Shaping a minibinder against a bacterial acetyltransferase

The surface this binder covers is mostly beta strand, a patch of aliphatic and tyrosine side chains with a few charged residues alongside. It belongs to a putative beta-lysine N-acetyltransferase from Clostridium grantii.

Target sequence, possibly one domain of the protein: MCEVYKKVFETYHFPIFNEDYIEKTMNQNLIYFSIKNKEKIVSLSSTEMDYTSKSVEMTDFATLSEYRGKGFSVFLLNKMEEEMRQKNFHVAYTIARAVSYGMNITFSKLNYKYAGTLINNTNISGDLESMNVWYKILD

Starting binder, 63 residues: RRIEVYNDPRRDVEELPPFGPGGISIRPARDENGNPVTVIDVYDEDTDSILVFIFYPDSFFPN

The predicted pose of the binder on its target:
């Protein structure tokens, strides 16, 4: 039955916190990654996988405001790349809002290459928003 | 949300779109069914290959 999806949680311990960990939830195309402090999710992201092209979007990054500036997005992105390499994905990419310093810096720090800027009408504040595309060949 | 990515190592140079700065070409196009898309072609010097990203209009909206 194709409408039944398996959900798998994977938990990683983050060395700085006694009970912090990375948790993954998996279905057909999607793995969520999270860092918990005790039972509270403090940072998360996901991989949206395309098995046909062997490409993956590194996306859905969010960190609680009191936990920002601790390198959690960089730590998550490293773990996401490890998982995607083990699954034989060829290219990872992201679409980051051009005004998001944290996201563009995170991907630049992990040696993603710039692949252009998309103009789009995502009217979050009633303004046009540009998106930077970043990519990295895994292998 | 629909984004397509592929590597095209067999493109002839004469058939490639003109690249802009940084080996990047961005253009409007249509897929095989006539749907509007945005295409980014990227020359990757490290692998001597071309990556092609195809973005559908709903790629930029949250689900």
């Amino acid at each position: 039955m194709c409408e039944v999806y398996k959900k798998v949680f994977e938990t990683y311990h983050f060395p700085i916190f006694n009970e912090d960990y990375i948790e993954k939830t998996m279905n057909q195309n999607l793995i969520y990654f999270s860092i918990k402090n005790k039972e509270k999710i403090v940072s998360l992201s996901s991989t949206e996988m395309d098995y046909t092209s062997k490409s993956v979007e590194m996306t859905d990054f969010a960190t609680l405001s009191e936990y920002r500036g601790k390198g959690f997005s960089v730590f998550l992105l490293n773990k996401m790349e490890e998982e995607m390499r083990q699954k034989n994905f060829h290219v990872a990419y992201t679409i980051a809002r051009a005004v998001s310093y944290g996201m563009n810096i995170t991907f630049s720090k992990l040696n993603y290459k710039y692949a252009g800027t998309l103009i789009n009408n995502t009217n979050i504040s009633g303004d046009l928003e540009s998106m930077n595309v970043w990519y990295k060949i895994l292998d | 949300r629909r984004i397509e990515v592929y590597n095209d190592p067999r493109r002839d140079v004469e058939e490639l779109p003109p690249f802009g700065p940084g080996g990047i070409s961005i253009r409007p196009a249509r897929d095989e069914n006539g749907n509007p898309v945005t295409v980014i072609d990227v020359y990757d010097e490290d692998t001597d290959s071309i990556l092609v990203f195809i973005f559908y209009p709903d790629s930029f909206f949250p689900n």

The binder lays four strands against this patch, while its loops add salt bridges to target Glu57 and Lys113. Every structure here, like every gain, loss or tie, is computed rather than measured. Each candidate mutates the best design so far and is compared with it.

The first candidate combines arginine 1 to glutamine, isoleucine 40 to arginine, aspartate 46 to glycine and phenylalanine 60 to tyrosine, and predicted affinity falls sharply. No reliable bound structure emerges. The mutations remove salt bridge partners for target Glu57 and Lys113 and put a charge where isoleucine touched target Leu118, so there are several suspects.

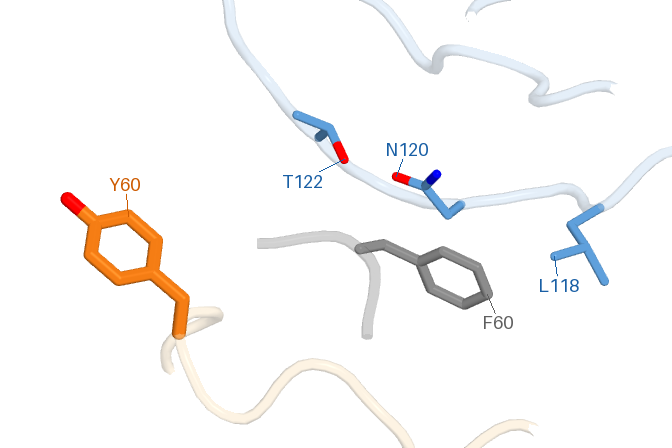
Phenylalanine 60 to tyrosine, overlaid on the earlier pose, with the old side chain gray, the new one orange and target Leu118, Asn120 and Thr122 blue. Each close-up shows one of several predicted models, with close polar atoms joined by dashes; the text follows the consensus of the predictions, so the two can differ.

Changing valine 42 to asparagine and phenylalanine 53 to tyrosine seems to hurt predicted binding badly. Both original residues rest against target Tyr135, with Ala115 and Tyr93 as further target partners. Added polarity may suit that patch poorly, but the new placement is too uncertain to tell.

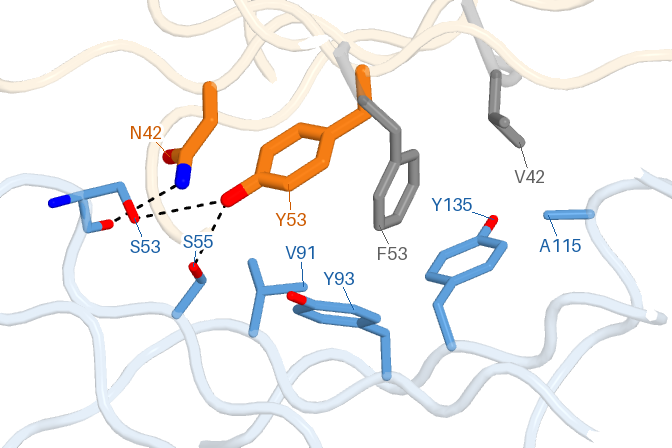
Valine 42 to asparagine and phenylalanine 53 to tyrosine, with target Tyr93, Ala115 and Tyr135.

According to the prediction, a candidate with asparagine 7 to arginine and serine 49 to threonine binds better than the starting design. Position 7 trades a hydrogen bond to target His90 for glancing contact with target His90, Val91 and Ile137, while position 49 loses its faint touch on Ile137. These contacts hardly explain the gain. Both mutations carry forward.

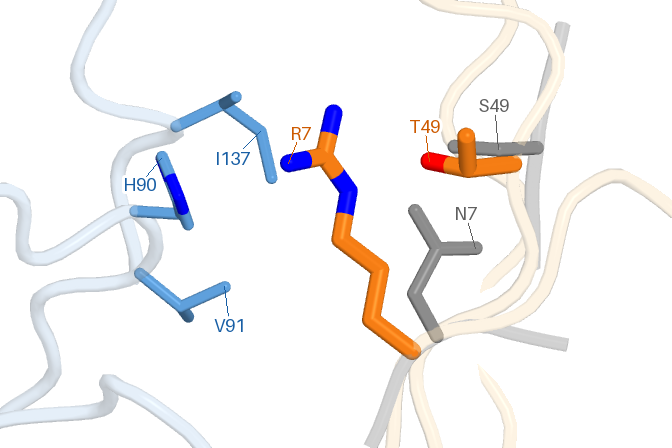
Asparagine 7 to arginine and serine 49 to threonine, with target His90, Val91 and Ile137.

Against this new best design, phenylalanine 60 to leucine likely ties on predicted binding. The ring reaches target Ile95, Leu118, Asn121 and Met131, whereas leucine keeps only Met131. New contacts from binder Pro62 and Asn63 may compensate. The mutation is not kept.

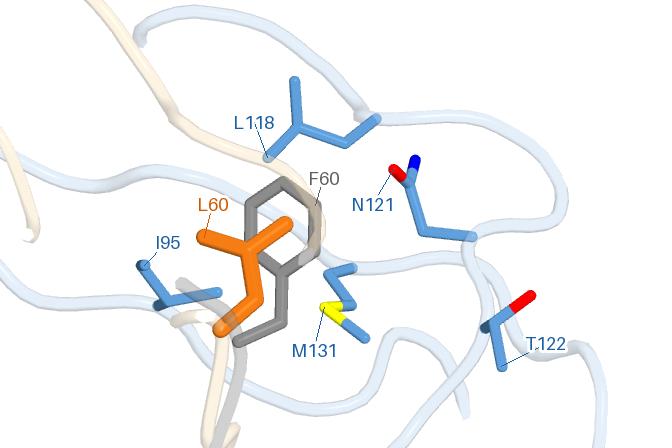
Phenylalanine 60 to leucine, with target Ile95, Leu118, Asn121 and Met131.

When you mutate isoleucine 24 to alanine, isoleucine 40 to leucine, aspartate 44 to tyrosine and phenylalanine 55 to leucine, computed affinity plunges. The binder cannot be placed with confidence. Two hydrophobic side chains shrink, and the carboxylate that bonded to target Lys113 and Tyr135 disappears, though their separate costs are unknown.

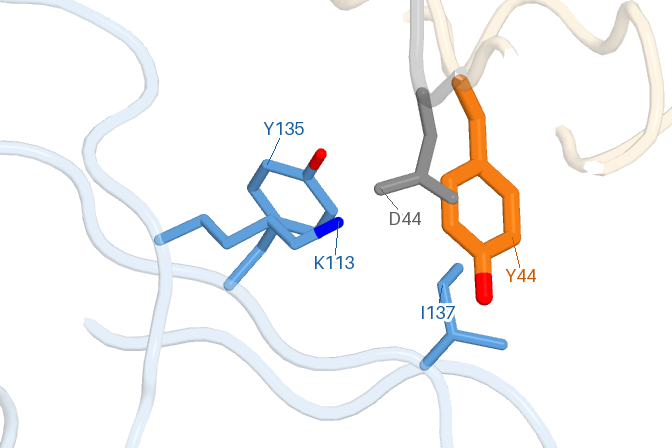
Aspartate 44 to tyrosine, overlaid on the earlier pose, with target Lys113, Tyr135 and Ile137.

Phenylalanine 55 to asparagine, on its own, seems to do great harm to predicted binding. From the fourth strand, the ring spans target Ile95, Leu118 and Val133. The small, polar asparagine reaches only Leu118, and binder Phe60 loses its contact there too, probably leaving this greasy spot poorly covered.

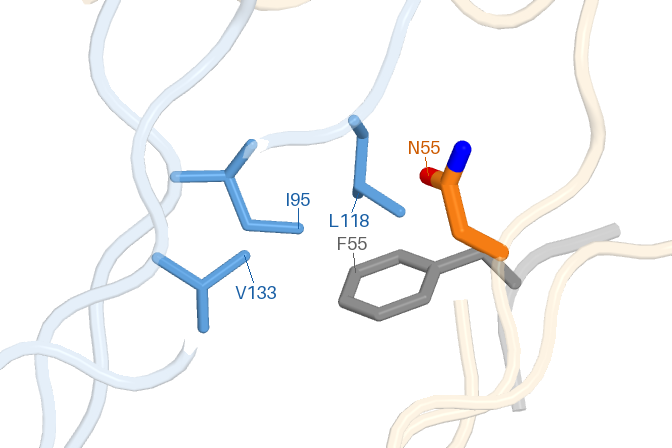
Phenylalanine 55 to asparagine, with target Ile95, Leu118 and Val133.

A candidate with glutamate 14 to threonine, proline 18 to glutamate, asparagine 35 to glutamate and phenylalanine 60 to leucine is predicted to bind better than the best design so far. The first three positions make no lasting target contact. Binder Leu60 sits against target Leu118, and binder Asn63 loses hydrogen bonds to the target backbone. Since the leucine alone tied, the other mutations presumably contribute, though the contacts don't show how. All four are kept.

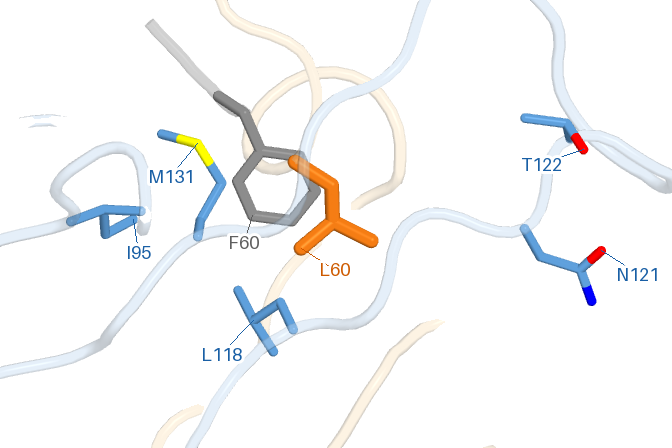
Phenylalanine 60 to leucine, with target Ile95, Leu118, Thr122 and Met131.

Against that design, leucine 51 to glutamine likely loses heavily on modelled binding. This fourth-strand leucine nestles among target Val91, Tyr135 and Ile137. Glutamine is similar in size but polar, plausibly a poor match for those neighbours, and it yields no dependable pose.

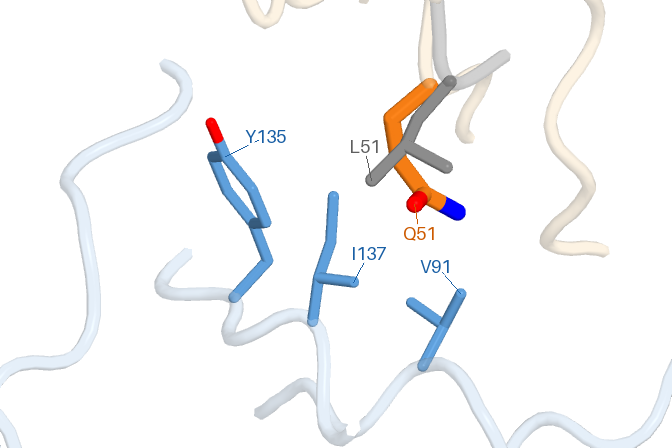
Leucine 51 to glutamine, with target Val91, Tyr135 and Ile137.

Put arginine 7 to proline, isoleucine 40 to leucine, phenylalanine 55 to glutamine and leucine 60 to valine into the binder, and expected affinity drops steeply. The complex is too uncertain to read. Proline tends to disrupt strands, and a polar residue at 55 has already proved costly, so either could contribute.

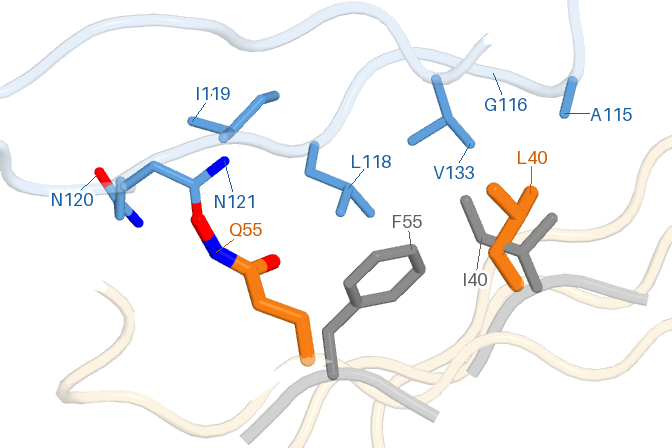
Isoleucine 40 to leucine and phenylalanine 55 to glutamine, with target Ala115, Leu118 and Val133.

The aspartate 8 to tyrosine mutation seems to help predicted binding. Neither side chain touches the target consistently, but binder Arg7 now settles against target Ile137 as binder Asp44, Thr47 and Thr49 leave it. The benefit may be indirect, perhaps because tyrosine suits a strand better than aspartate does. This becomes the best design so far.

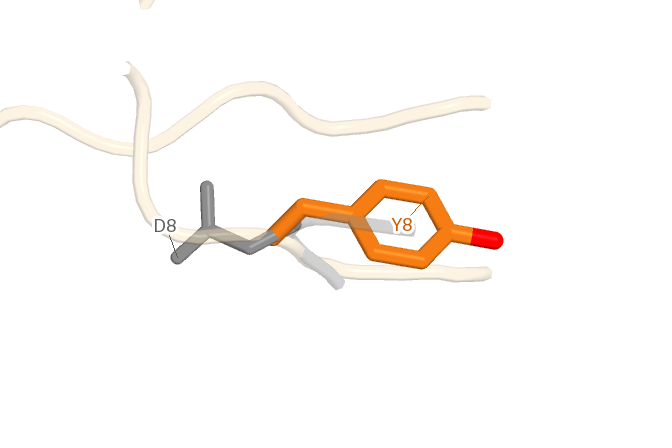
Aspartate 8 to tyrosine, with no target residue near enough to draw.

According to the prediction, combining arginine 1 to glutamate, arginine 7 to glutamate, leucine 51 to methionine and phenylalanine 61 to tyrosine makes binding far worse. Methionine keeps leucine's partners, and binder Glu7 hydrogen bonds to target His90. Position 1, however, swaps its salt bridge for a negative charge near target Glu48 and Glu57, making repulsion a plausible but unisolated cause.

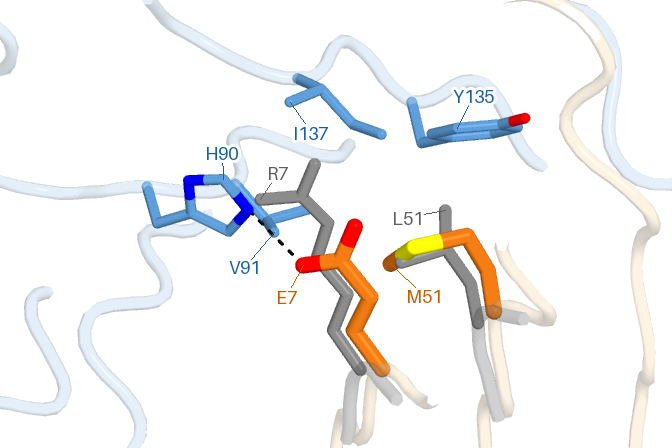
Leucine 51 to methionine and arginine 7 to glutamate, with target His90, Val91, Tyr135 and Ile137.

Against the best design so far, the set of arginine 7 to lysine, isoleucine 24 to methionine, leucine 51 to phenylalanine and asparagine 63 to glutamate likely loses by a wide margin on computed binding. No trustworthy pose results. A ring may crowd leucine's niche, and the glutamate replaces a hydrogen bond partner of target Thr59, in an already acidic neighbourhood.

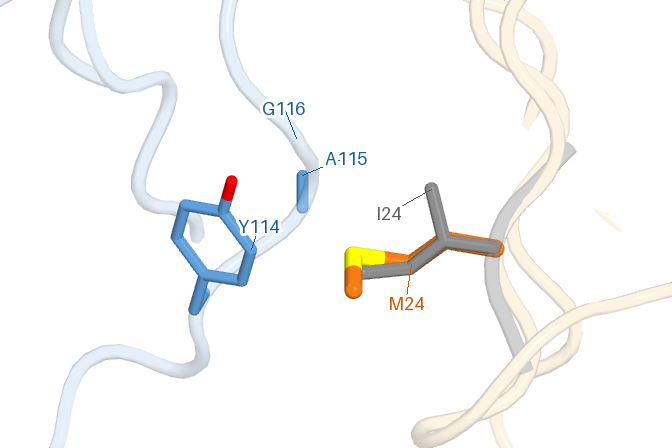
Isoleucine 24 to methionine, with target Tyr114, Ala115 and Gly116.

When you mutate only arginine 1 to tyrosine, predicted affinity falls a long way. The salt bridge to target Glu57 vanishes, and the tyrosine lies against target Leu118, which binder Leu60 no longer contacts. This suggests that a positive charge here is worth more than an aromatic ring.

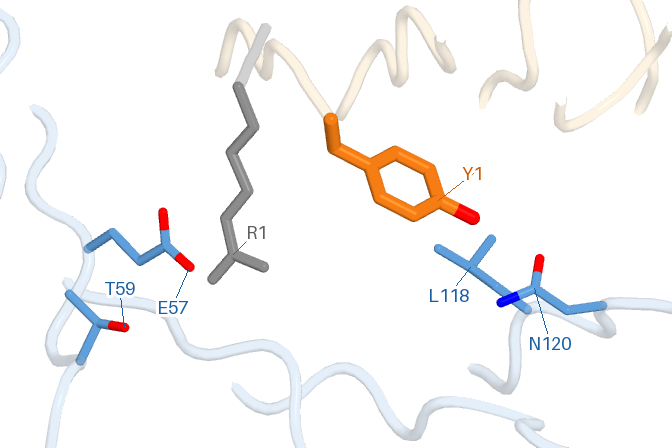
Arginine 1 to tyrosine, with target Glu57, Thr59, Leu118 and Asn120.

Changing valine 5 to leucine, tyrosine 6 to arginine, proline 62 to phenylalanine and asparagine 63 to leucine seems to do little to predicted binding. Binder Leu5 adds contact with target Val91. Position 62 lets go of target Arg97 and Met131, while position 63 exchanges its hydrogen bond for packing against target Ile95 and Met131. Gains and losses may cancel, and nothing carries forward.

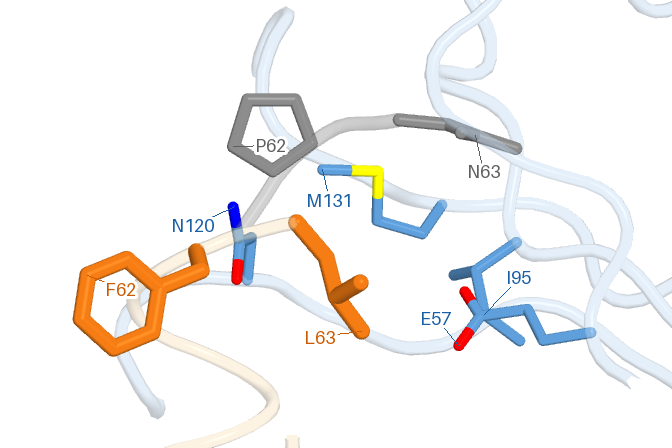
Proline 62 to phenylalanine and asparagine 63 to leucine, with the old binder overlaid on the new pose beside target Ile95 and Met131.

A candidate with isoleucine 40 to leucine, phenylalanine 53 to leucine, leucine 60 to methionine and asparagine 63 to methionine is predicted to bind much worse. All the new side chains are hydrophobic, yet no convincing complex forms. Shape may matter, including that of the ring which lay against target Tyr93 and Tyr135.

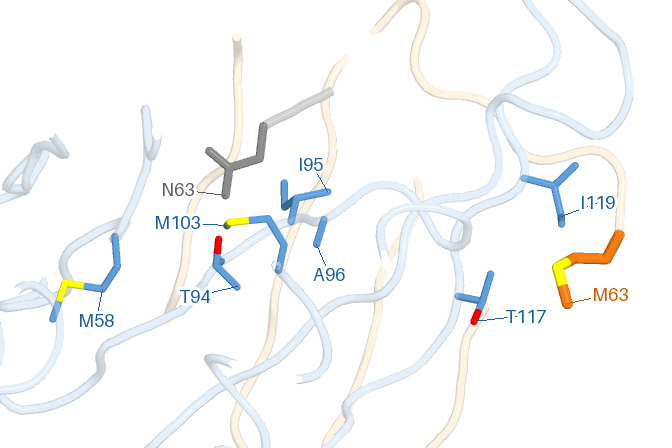
Asparagine 63 to methionine, overlaid on the earlier pose, with target Met58, Thr94, Ile95 and Ala96.

Against the best design so far, isoleucine 24 to glutamate likely loses on predicted binding. This second-strand position still meets target Tyr114 and Ala115 but no longer Gly116. A carboxylate probably gains little on that uncharged stretch to repay the cost of shedding water.

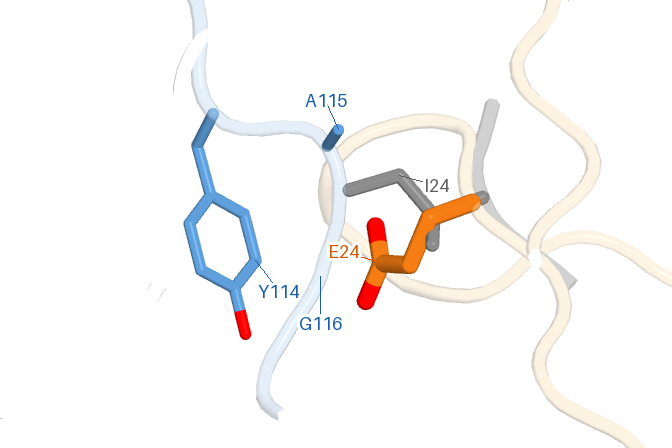
Isoleucine 24 to glutamate, with target Tyr114, Ala115 and Gly116.

When you mutate leucine 51 to histidine, modelled affinity drops sharply. As with glutamine, the binder finds no well-defined position, again suggesting that target Val91, Tyr135 and Ile137 favor a nonpolar partner.

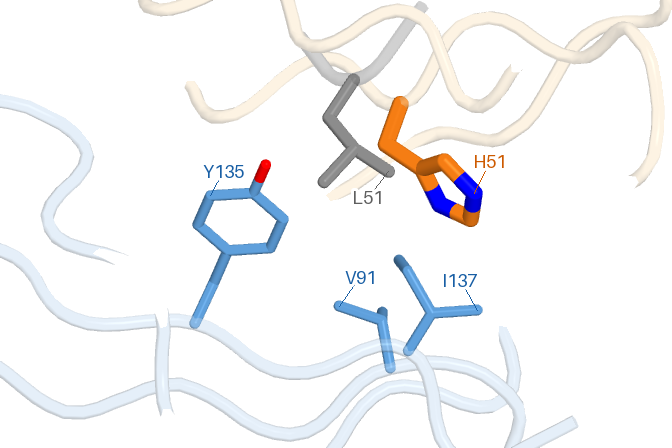
Leucine 51 to histidine, with target Val91, Tyr135 and Ile137.

Together, isoleucine 3 to valine, valine 5 to leucine, isoleucine 26 to valine and asparagine 63 to arginine seem to leave predicted binding about level. Binder Arg63 forms salt bridges with target Glu48, Glu57 and Asp60, and binder Arg2 replaces Arg1 at Glu57. The shorter valines lose packing against target Ile95 and Gly116, perhaps offsetting those bridges. The mutations are set aside.

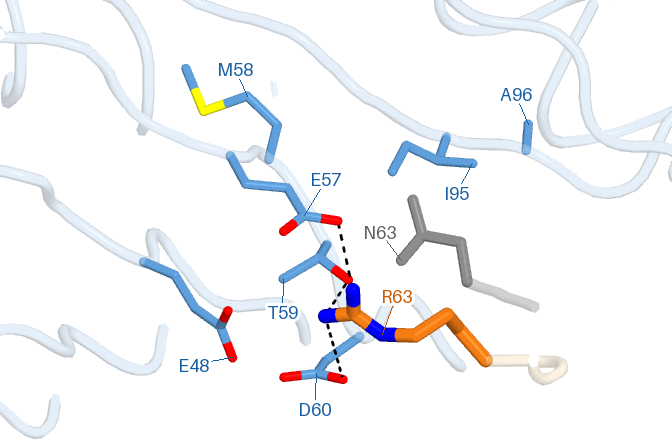
Asparagine 63 to arginine, with target Glu48, Glu57, Thr59 and Asp60.

According to the prediction, the candidate with aspartate 46 to glutamate and leucine 51 to tyrosine binds far worse. Despite keeping its charge, position 46 loses the salt bridge to target Lys113. The tyrosine retains target Val91 and Ile137 but not Tyr135. Either loss could matter.

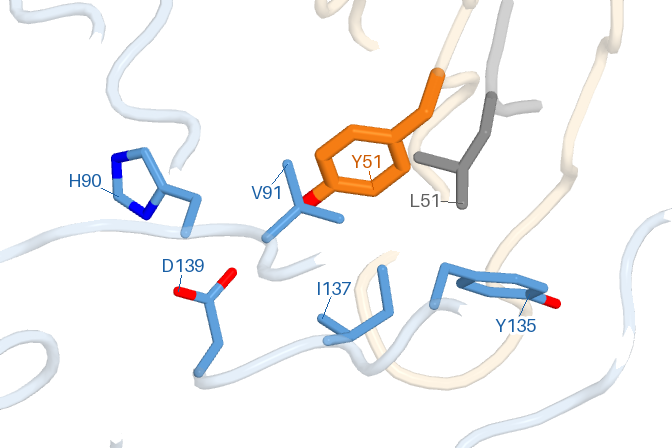
Leucine 51 to tyrosine, with target His90, Val91, Tyr135 and Ile137.

The best design overall carries asparagine 7 to arginine, aspartate 8 to tyrosine, glutamate 14 to threonine, proline 18 to glutamate, asparagine 35 to glutamate, serine 49 to threonine and phenylalanine 60 to leucine. It is predicted to bind far better than the start, with a confidently modelled interface.

Final sequence: RRIEVYRYPRRDVTELPEFGPGGISIRPARDENGEPVTVIDVYDEDTDTILVFIFYPDSLFPN

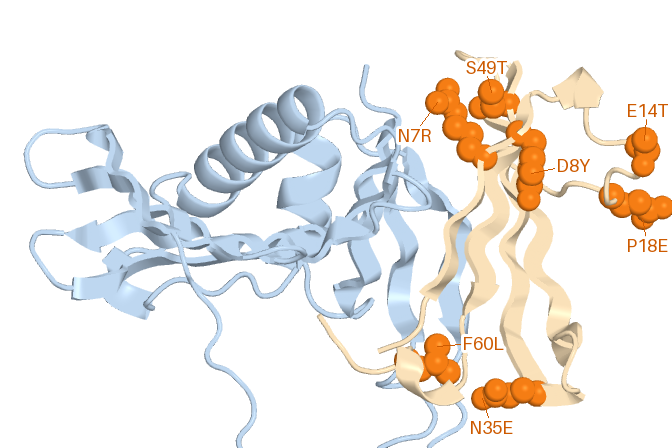
The final complex, with the target pale blue, the binder pale orange and side chains that differ from the start as orange spheres.

The predictions favor a binder that keeps its hydrophobic face intact. The clearest cases are Leu51, against target Val91, Tyr135 and Ile137, and Phe55, across target Ile95, Leu118 and Val133, followed by Ile24 along target Tyr114 to Gly116. Binder Ile40, Val42 and Phe53 also pack at the interface, though they were only mutated in groups.

Around that face, the predictions favor complementary charges: Arg1 for target Glu57 and, on less direct evidence, Asp44 and Asp46 for target Lys113. The binder's tail can accept some substitutions, and the gains come from mutations at the fringe of the interface or away from it. Explore there, and avoid polar side chains at 51 and 55, a negative charge at 24, and leaving target Glu57 without a positive partner.